# Mutating a nanobody against a Hyphomicrobium PepSY domain protein

The starting design was a nanobody (VHH) modelled against a PepSY domain-containing protein from Hyphomicrobium. Structures and binding changes alike came from a model's predictions of each variant's interface, not from measurement.

Target sequence: MHRLHRRCTFAAALFAMLAGGFAHADDVGPETAKRLLSEGRIKPLSEILDAVRSQVAGEMLEVELELEKTGYVYELKLLRPDGKVQEIEADAASGKILKIEDDD

Starting nanobody: EVQLQASGGGLVQAGGSLRLSCAASGSVSNIYEMAWYRQSPGKERELVAKSNSEGNSVADSVKGRFTISNDAAKNTVDLQMNSLKPEDTAVYYCNAVVLDTSTTPYKFLFVWGQGTQVTVSS

The two are predicted to dock like this:
């Protein structure tokens, strides 16, 4: 008696679609970020935000996690009080701010 | 896709209490952090309290007086403000850090609710 057909298709389809699909983007998605965090390869976004808030005035607009030649980097865009956009890069593994650029 | 609705502000005497509430709707599974900010006239917007998977925290200036709590099932974050002082007078803003999956690369965006006025009279 074969009972495997009732459960295999349900579990296999759901697992395959959800577990691997989000690595399709070249940049880091939420599942990859979660994995890197659990492996100790990056610091949490909240720690990066705290460091930037303590050093730079302005309103944060967006953050990306990217893989560059030097490793994983958080890229942040911040709206300064004077209305200009500032770009900040932080090393994701150490949390250290690597550079701050004005976006003239 | 994430929308924030703040409520609970108003006028209160010094020493009194208020509770602010922020409800998130839309793609709430993408919320990474929720926070309360405030802005007094002539000052920049400042972080008052935040809640994320690492826990809750409040700014030093309100420590011992303000408490943030969240209800993940309702996607709300509340700010309990006790022992209010006139210097707490400000517009309070709810904020969420949200993963935006509508573009490539994926981004974390900062979403703001409408401000709610808190006025503390002496």
């Amino acid at each position: 008696m074969h009972r495997l057909h009732r459960r295999c298709t349900f579990a296999a389809a759901l697992f395959a679609m959800l577990a691997g699909g989000f690595a399709h983007a070249d940049d880091v998605g939420p599942e990859t970020a979660k994995r890197l965090l659990s492996e100790g390869r990056i610091k949490p976004l909240s720690e990066i935000l705290d460091a930037v808030r303590s050093q730079v005035a302005g309103e944060m607009l967006e953050v990306e996690l990217e893989l560059e030649k030097t490793g994983y980097v958080y890229e942040l865009k911040l709206l300064r009080p004077d209305g200009k956009v500032q770009e900040i890069e932080a090393d994701a593994a150490s949390g250290k701010i690597l550079k701050i650029e004005d976006d003239d | 896709e994430v929308q924030l609705q703040a409520s609970g502000g108003g006028l209160v005497q010094a020493g009194g209490s208020l509770r602010l509430s922020c409800a998130a709707s839309g793609s709430v599974s993408n919320i990474y952090e929720m926070a309360w900010y405030r802005q007094s006239p002539g000052k920049e917007r400042e972080l008052v309290a935040k809640s994320n998977s690492e826990g809750n925290s409040v700014a030093d200036s309100v420590k011992g007086r303000f408490t943030i709590s969240n209800d993940a099932a309702k996607n709300t974050v509340d700010l309990q403000m006790n022992s209010l002082k006139p210097e707490d007078t400000a517009v309070y803003y709810c904020n969420a850090v949200v993963l935006d999956t509508s573009t490539t690369p994926y981004k974390f965006l900062f979403v703001w609710g409408q401000g709610t006025q808190v006025t503390v009279s002496s």

Numbering is sequential along each chain, not by an antibody scheme.

The nanobody's CDR3 lay along a target strand, with F108 and F110 making backbone hydrogen bonds to target V63 and L61. Binder K107 formed salt bridges with target E62 and E64, while binder L99, P105 and Y106 covered the target loop from D27 to P30. On a target helix, D50 paired with binder K50, R53 met binder E33, Y37 and L47, and L45 and S46 met binder Y32. Each trial mutated the incumbent, the best design so far.

## 1. V97T

V97T, in CDR3, was predicted to be deleterious. Valine had grazed target L45 and L49, and the variant could not be placed reliably. Threonine has nearly the same shape but swaps a methyl for a hydroxyl, which may have been poorly accommodated beside two leucines.

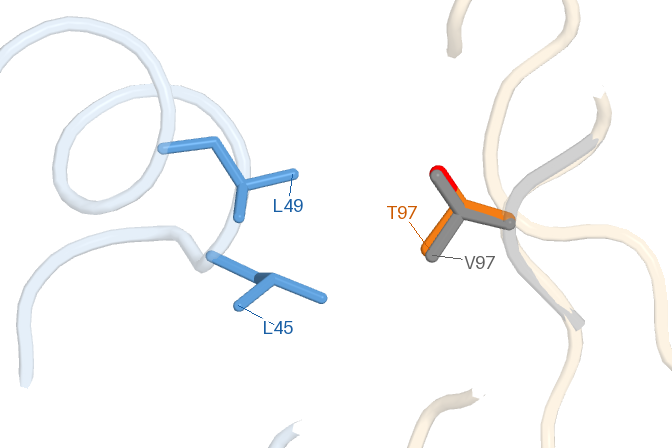
V97T near target L45 and L49, with the old side chain gray, the new one orange and target residues blue. In every panel, a dashed line is a polar contact in that particular model; some don't hold up in repeat predictions, and the text doesn't count them.

## 2. Y32V

The CDR1 mutation Y32V was predicted to be harmful. Tyrosine had rested against target L45 and hydrogen-bonded to the backbone of L45 and S46. No dependable pose emerged with valine. A nonpolar, beta-branched residue may have suited neither this polar backbone nor the shape of CDR1.

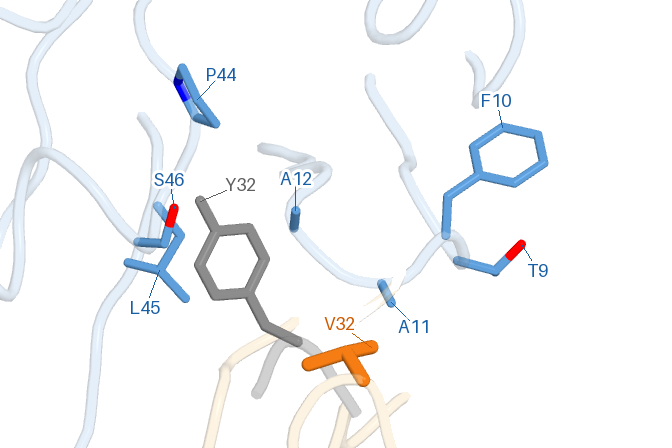
Y32V with target P44, L45, S46 and the stretch from T9 to A12.

## 3. E33D

Shortening a CDR1 acid with E33D was predicted to be deleterious. Glutamate had formed a salt bridge with target R53, and the variant's placement was uncertain. Aspartate keeps the charge but is one methylene shorter, so reach probably mattered.

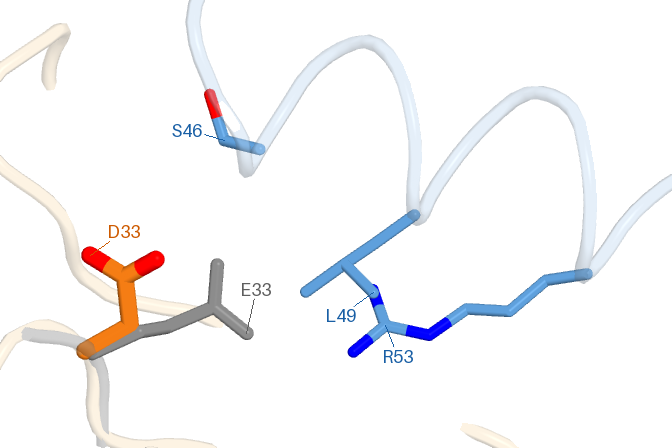
E33D beside target S46, L49 and R53.

## 4. E54L

E54L, in CDR2, was predicted to be neutral and was not kept. Glutamate had touched target P44 and hydrogen-bonded to S46, whereas leucine simply leaned on S46. Binder Y32 lost its packing against target L45 and its bond to the S46 backbone, but a close approach of like charges, binder K50 and target R53, also disappeared. These changes may have cancelled, or each may have mattered little.

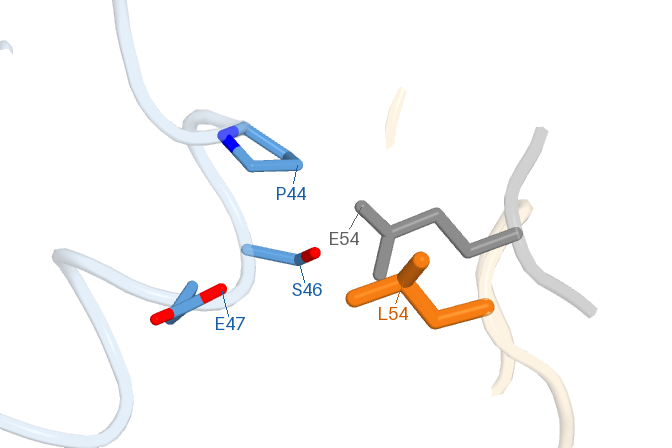
E54L with target P44, S46 and E47.

## 5. F108E

Placing an acid in CDR3 through F108E was predicted to be harmful. Phenylalanine had packed against target L45 and V63, and the glutamate variant had no credible pose. Either residue can supply the backbone hydrogen bond to V63, so the likelier cost was trading a broad hydrophobic ring for a charge in nonpolar surroundings.

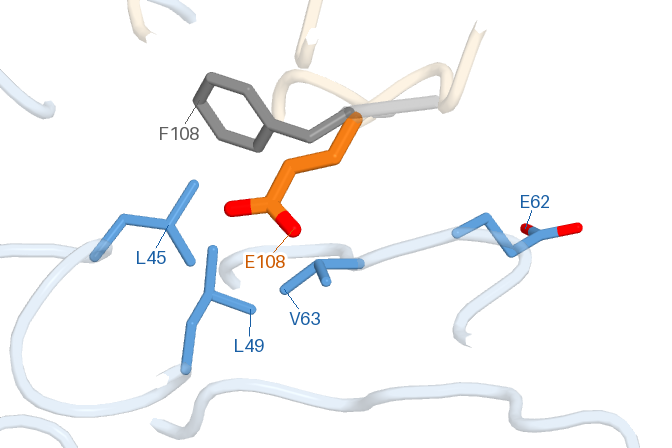
F108E among target L45, L49, E62 and V63.

## 6. F110W

F110W, also in CDR3, was predicted to be deleterious. Phenylalanine had sat between target L49 on the helix and M60 through V63 on the strand. With tryptophan the complex was poorly defined, perhaps because the larger ring did not fit that space.

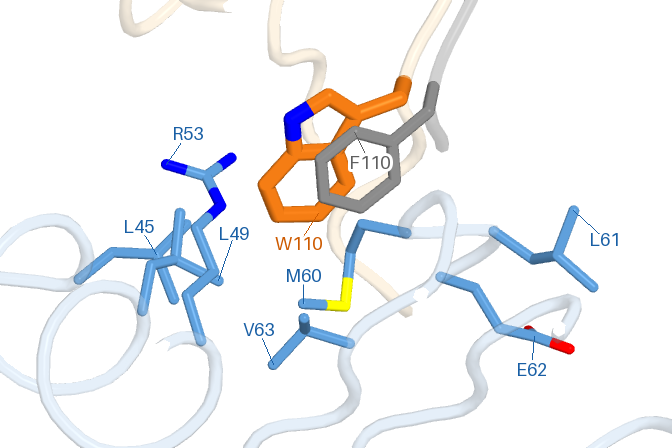
F110W with target L45, L49, R53 and M60 through V63.

## 7. F110L

The mutation F110L was predicted to be harmful as well. No trustworthy pose showed whether leucine retained the ring's contacts with target L49 and the strand. Together with trial 6, this suggested that the site selected for size and shape as well as hydrophobicity.

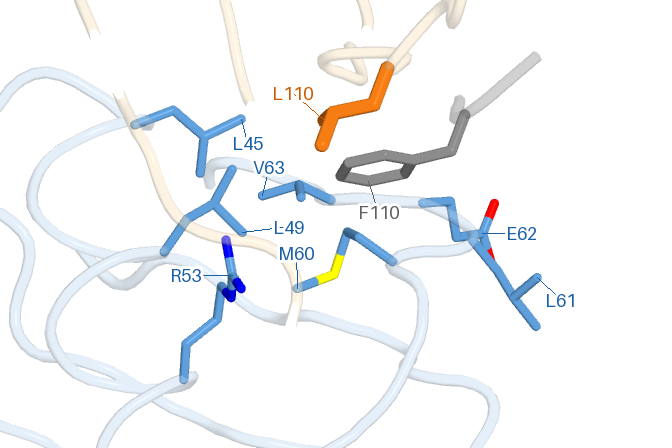
F110L with target L45, L49, R53 and M60 through V63.

## 8. Y32W and F110Y

Together, Y32W and F110Y were predicted to be deleterious. One enlarged the ring that had met target L45 and S46, and the other added a hydroxyl to the ring between target L49 and the strand. Crowding was plausible at either site, but the variant had no reliable pose, and neither mutation was tested alone.

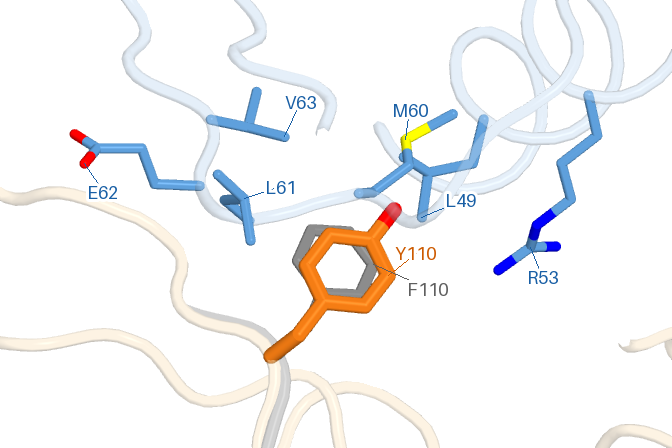
F110Y near target L49, R53 and M60 through V63.

## 9. F108L

F108L was predicted to be harmful, leaving the starting design as the incumbent. Leucine preserved the nonpolar character of the ring that had touched target L45 and V63, yet the variant could not be positioned with confidence. As with glutamate, losing the large, flat side chain may have been the problem.

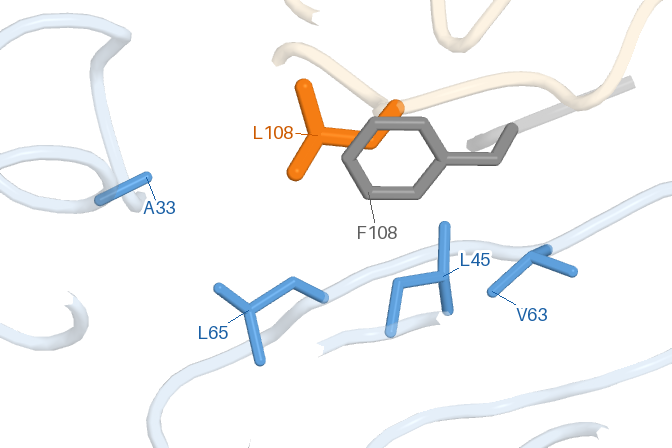
F108L among target A33, L45, V63 and L65.

## 10. L109H

L109H, in CDR3, was predicted to be beneficial, and the variant became the incumbent. Histidine, like leucine, only brushed target L61 and E62. The differences lay nearby: binder Y106 gained backbone hydrogen bonds with target V28 and L65 and packed against L65, while binder F108 lost its packing against target V63. Histidine may have helped indirectly, letting the loop pair further along the strand.

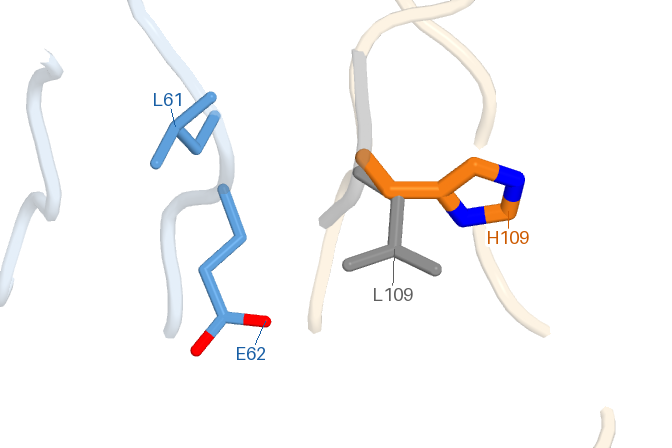
L109H beside target L61 and E62.

## 11. Y106N

On the new incumbent, Y106N was predicted to be strongly deleterious. Besides its backbone bonds, this CDR3 tyrosine had packed against target V28, P30, A33 and L65. The asparagine variant lacked a convincing pose. A small polar side chain probably could not cover that hydrophobic patch, and the ring may also have steadied the backbone pairing.

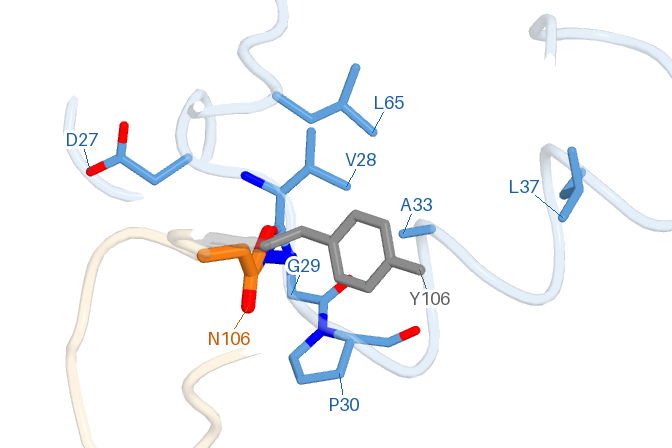
Y106N with target D27 through P30, A33, L37 and L65.

## 12. N52I

The CDR2 mutation N52I was predicted to be very harmful. Asparagine had made only glancing contact with target S46, and isoleucine left the placement unresolved. The contacts did not explain so large an effect, although a change in CDR2 conformation was one possibility.

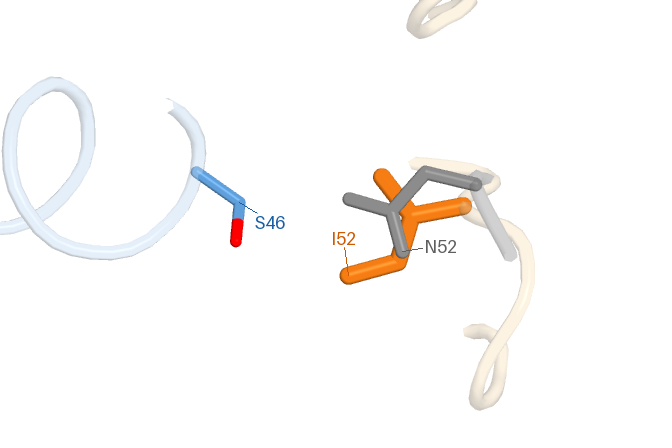
N52I near target S46.

## 13. Y32G and V97L

Combining Y32G with V97L was predicted to be severely deleterious. Glycine removed the side chain that had engaged target L45 and S46, while leucine added bulk where valine had skimmed target L45, L49 and R53. No firm pose resulted. A looser CDR1, crowding against the helix, or both could have been responsible.

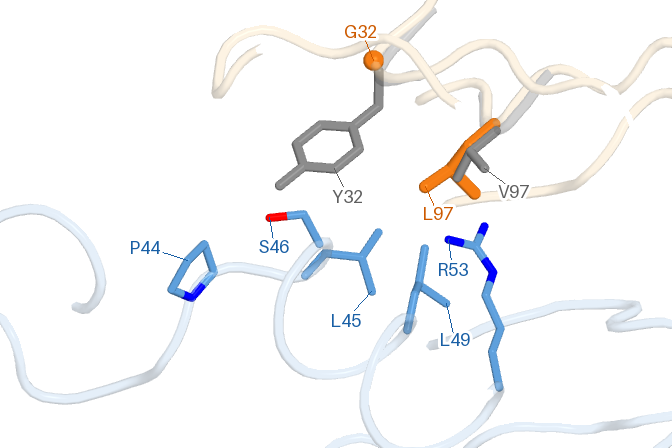
Y32G and V97L with target P44, L45, S46, L49 and R53.

## 14. Y32N

Y32N was predicted to be helpful and was carried forward with L109H. Tyrosine had packed against target L45 and S46 and bonded to their backbone, whereas asparagine scarcely reached L45. A salt bridge between binder R45 and target E59 was also lost, so the contacts did not account for the gain. The ring was evidently dispensable in this background, suggesting that valine's earlier difficulty involved its branching or lack of polarity.

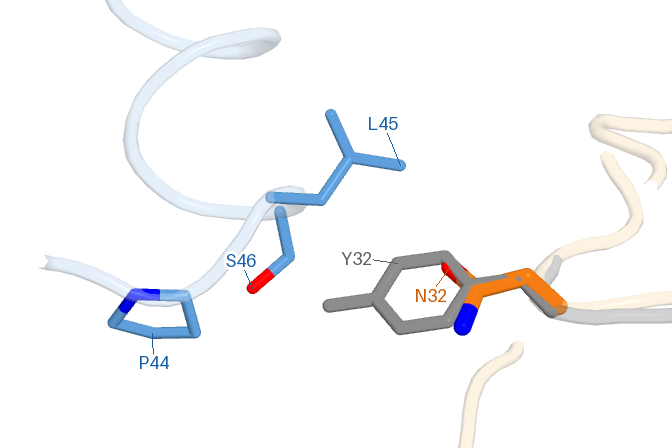
Y32N beside target P44, L45 and S46.

## 15. V97F and Y106N

The pair V97F and Y106N was predicted to be highly deleterious. A bulky ring replaced the valine bordering target L45 and L49, and the tyrosine covering target P30, A33 and L65 was removed. The complex could not be modelled reliably. Y106N alone had already been very harmful in the predictions, so little could be inferred about V97F.

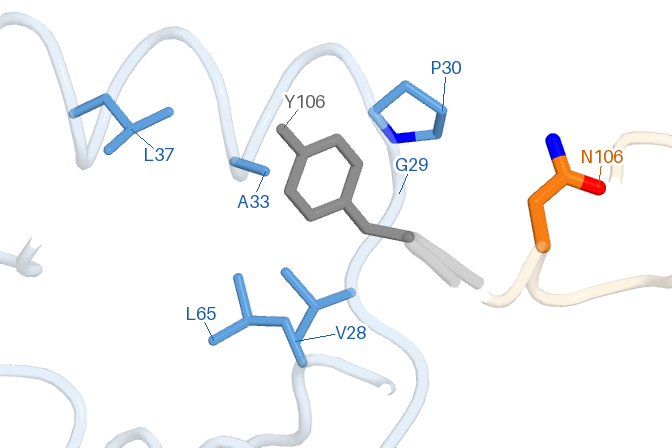
Y106N with target V28, G29, P30, A33, L37 and L65.

## 16. Y106I and F110D

Y106I with F110D was predicted to be very harmful. Two rings went at once, one from target P30, A33 and L65, the other from target L49 and the strand, and no dependable pose remained. Aspartate would have brought a negative charge into a largely nonpolar site near target E62, but its share of the effect could not be separated from isoleucine's.

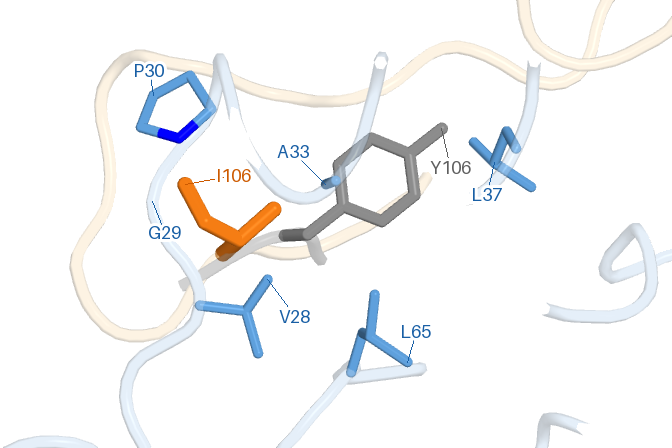
Y106I with target V28, G29, P30, A33, L37 and L65.

## 17. T101D and S102D

The adjacent CDR3 mutations T101D and S102D were predicted to be beneficial, and both entered the incumbent. Neither original residue had held a consistent target contact. Each aspartate lightly touched target P30, and binder T104 gained packing against target D27. With no new salt bridge, the pair may have acted through the loop's shape, though neither could be credited individually.

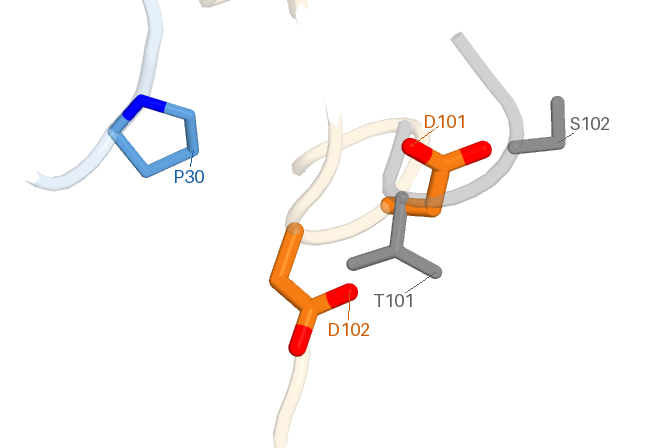
T101D and S102D near target P30.

## 18. T104P

Further along CDR3, T104P was predicted to be helpful and was retained. Threonine had rested against target D27, and proline kept that contact while adding G29. Because proline restricts its own backbone, it may have held the turn in a shape that matched the target loop.

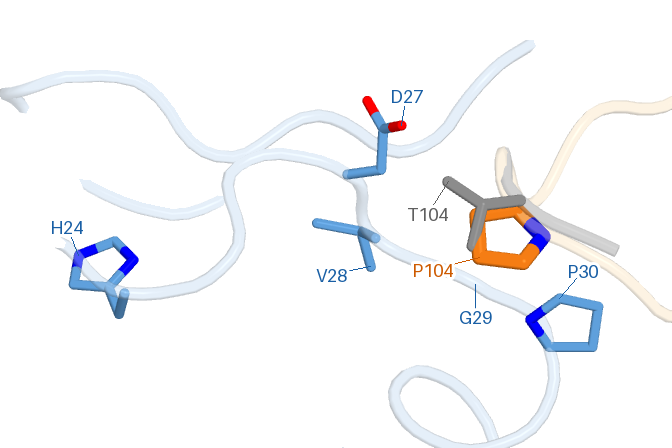
T104P with target H24 and D27 through P30.

## 19. L99V

L99V, in CDR3, was predicted to be strongly deleterious and was dropped. Leucine had packed against target P30. The variant adopted a different pose, with valine against target L14, outside the earlier site. The shorter, beta-branched side chain may have failed to reach P30 or to support the surrounding loop.

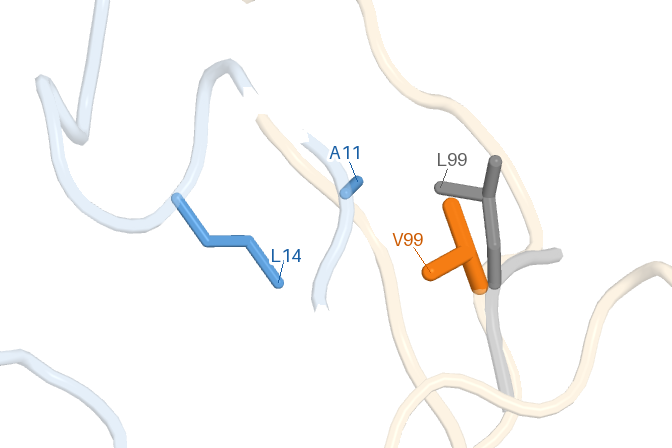
L99V near target A11 and L14, with the old binder laid onto the new pose.

## The final design and what the target wanted

The best design came from trial 18 and carried Y32N, T101D, S102D, T104P and L109H. Its predicted binding was far better than the starting design's, and its interface was modelled with confidence.

Final nanobody: EVQLQASGGGLVQAGGSLRLSCAASGSVSNINEMAWYRQSPGKERELVAKSNSEGNSVADSVKGRFTISNDAAKNTVDLQMNSLKPEDTAVYYCNAVVLDDDTPPYKFHFVWGQGTQVTVSS

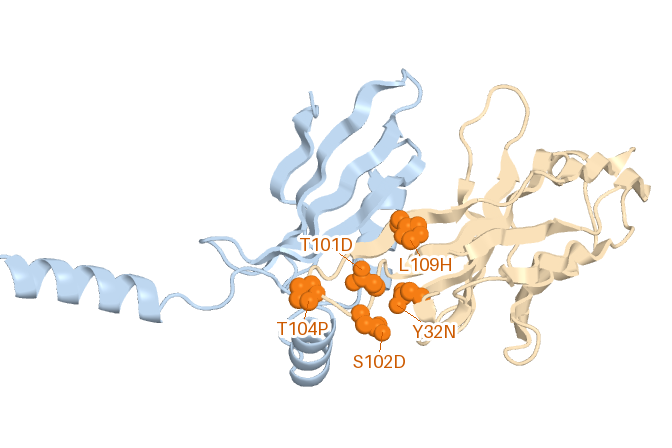
The final complex, with the target pale blue, the binder pale orange and side chains that differ from the start as orange spheres.

The predictions favored a CDR3 that paired its backbone with the target strand and presented three aromatic rings. Binder Y106 covered target G29, P30, A33 and L65, binder F108 met target L45, and binder F110 fitted between target L49 and the strand. Nonpolar support came from binder V97 against target L49 and binder L99 against target P30.

Around this core, the favored design matched the target's charges. Binder E33 reached target R53, and glutamate was preferred there over aspartate. Binder K50 and K107 paired with target D50 and E62, and framework Y37 and W112 hydrogen-bonded to target R53 and E59, although these four binder positions were never varied.

The predicted gains came at the edges of the interface, from asparagine at binder position 32, histidine at 109, the aspartate pair at 101 and 102, and proline at 104. The predictions argued against replacing the three rings, putting a hydroxyl at 97, shortening 33 or 99, or placing nonpolar, beta-branched residues at 32 or 52. They favored keeping the aromatic core intact and adjusting the loop residues around it.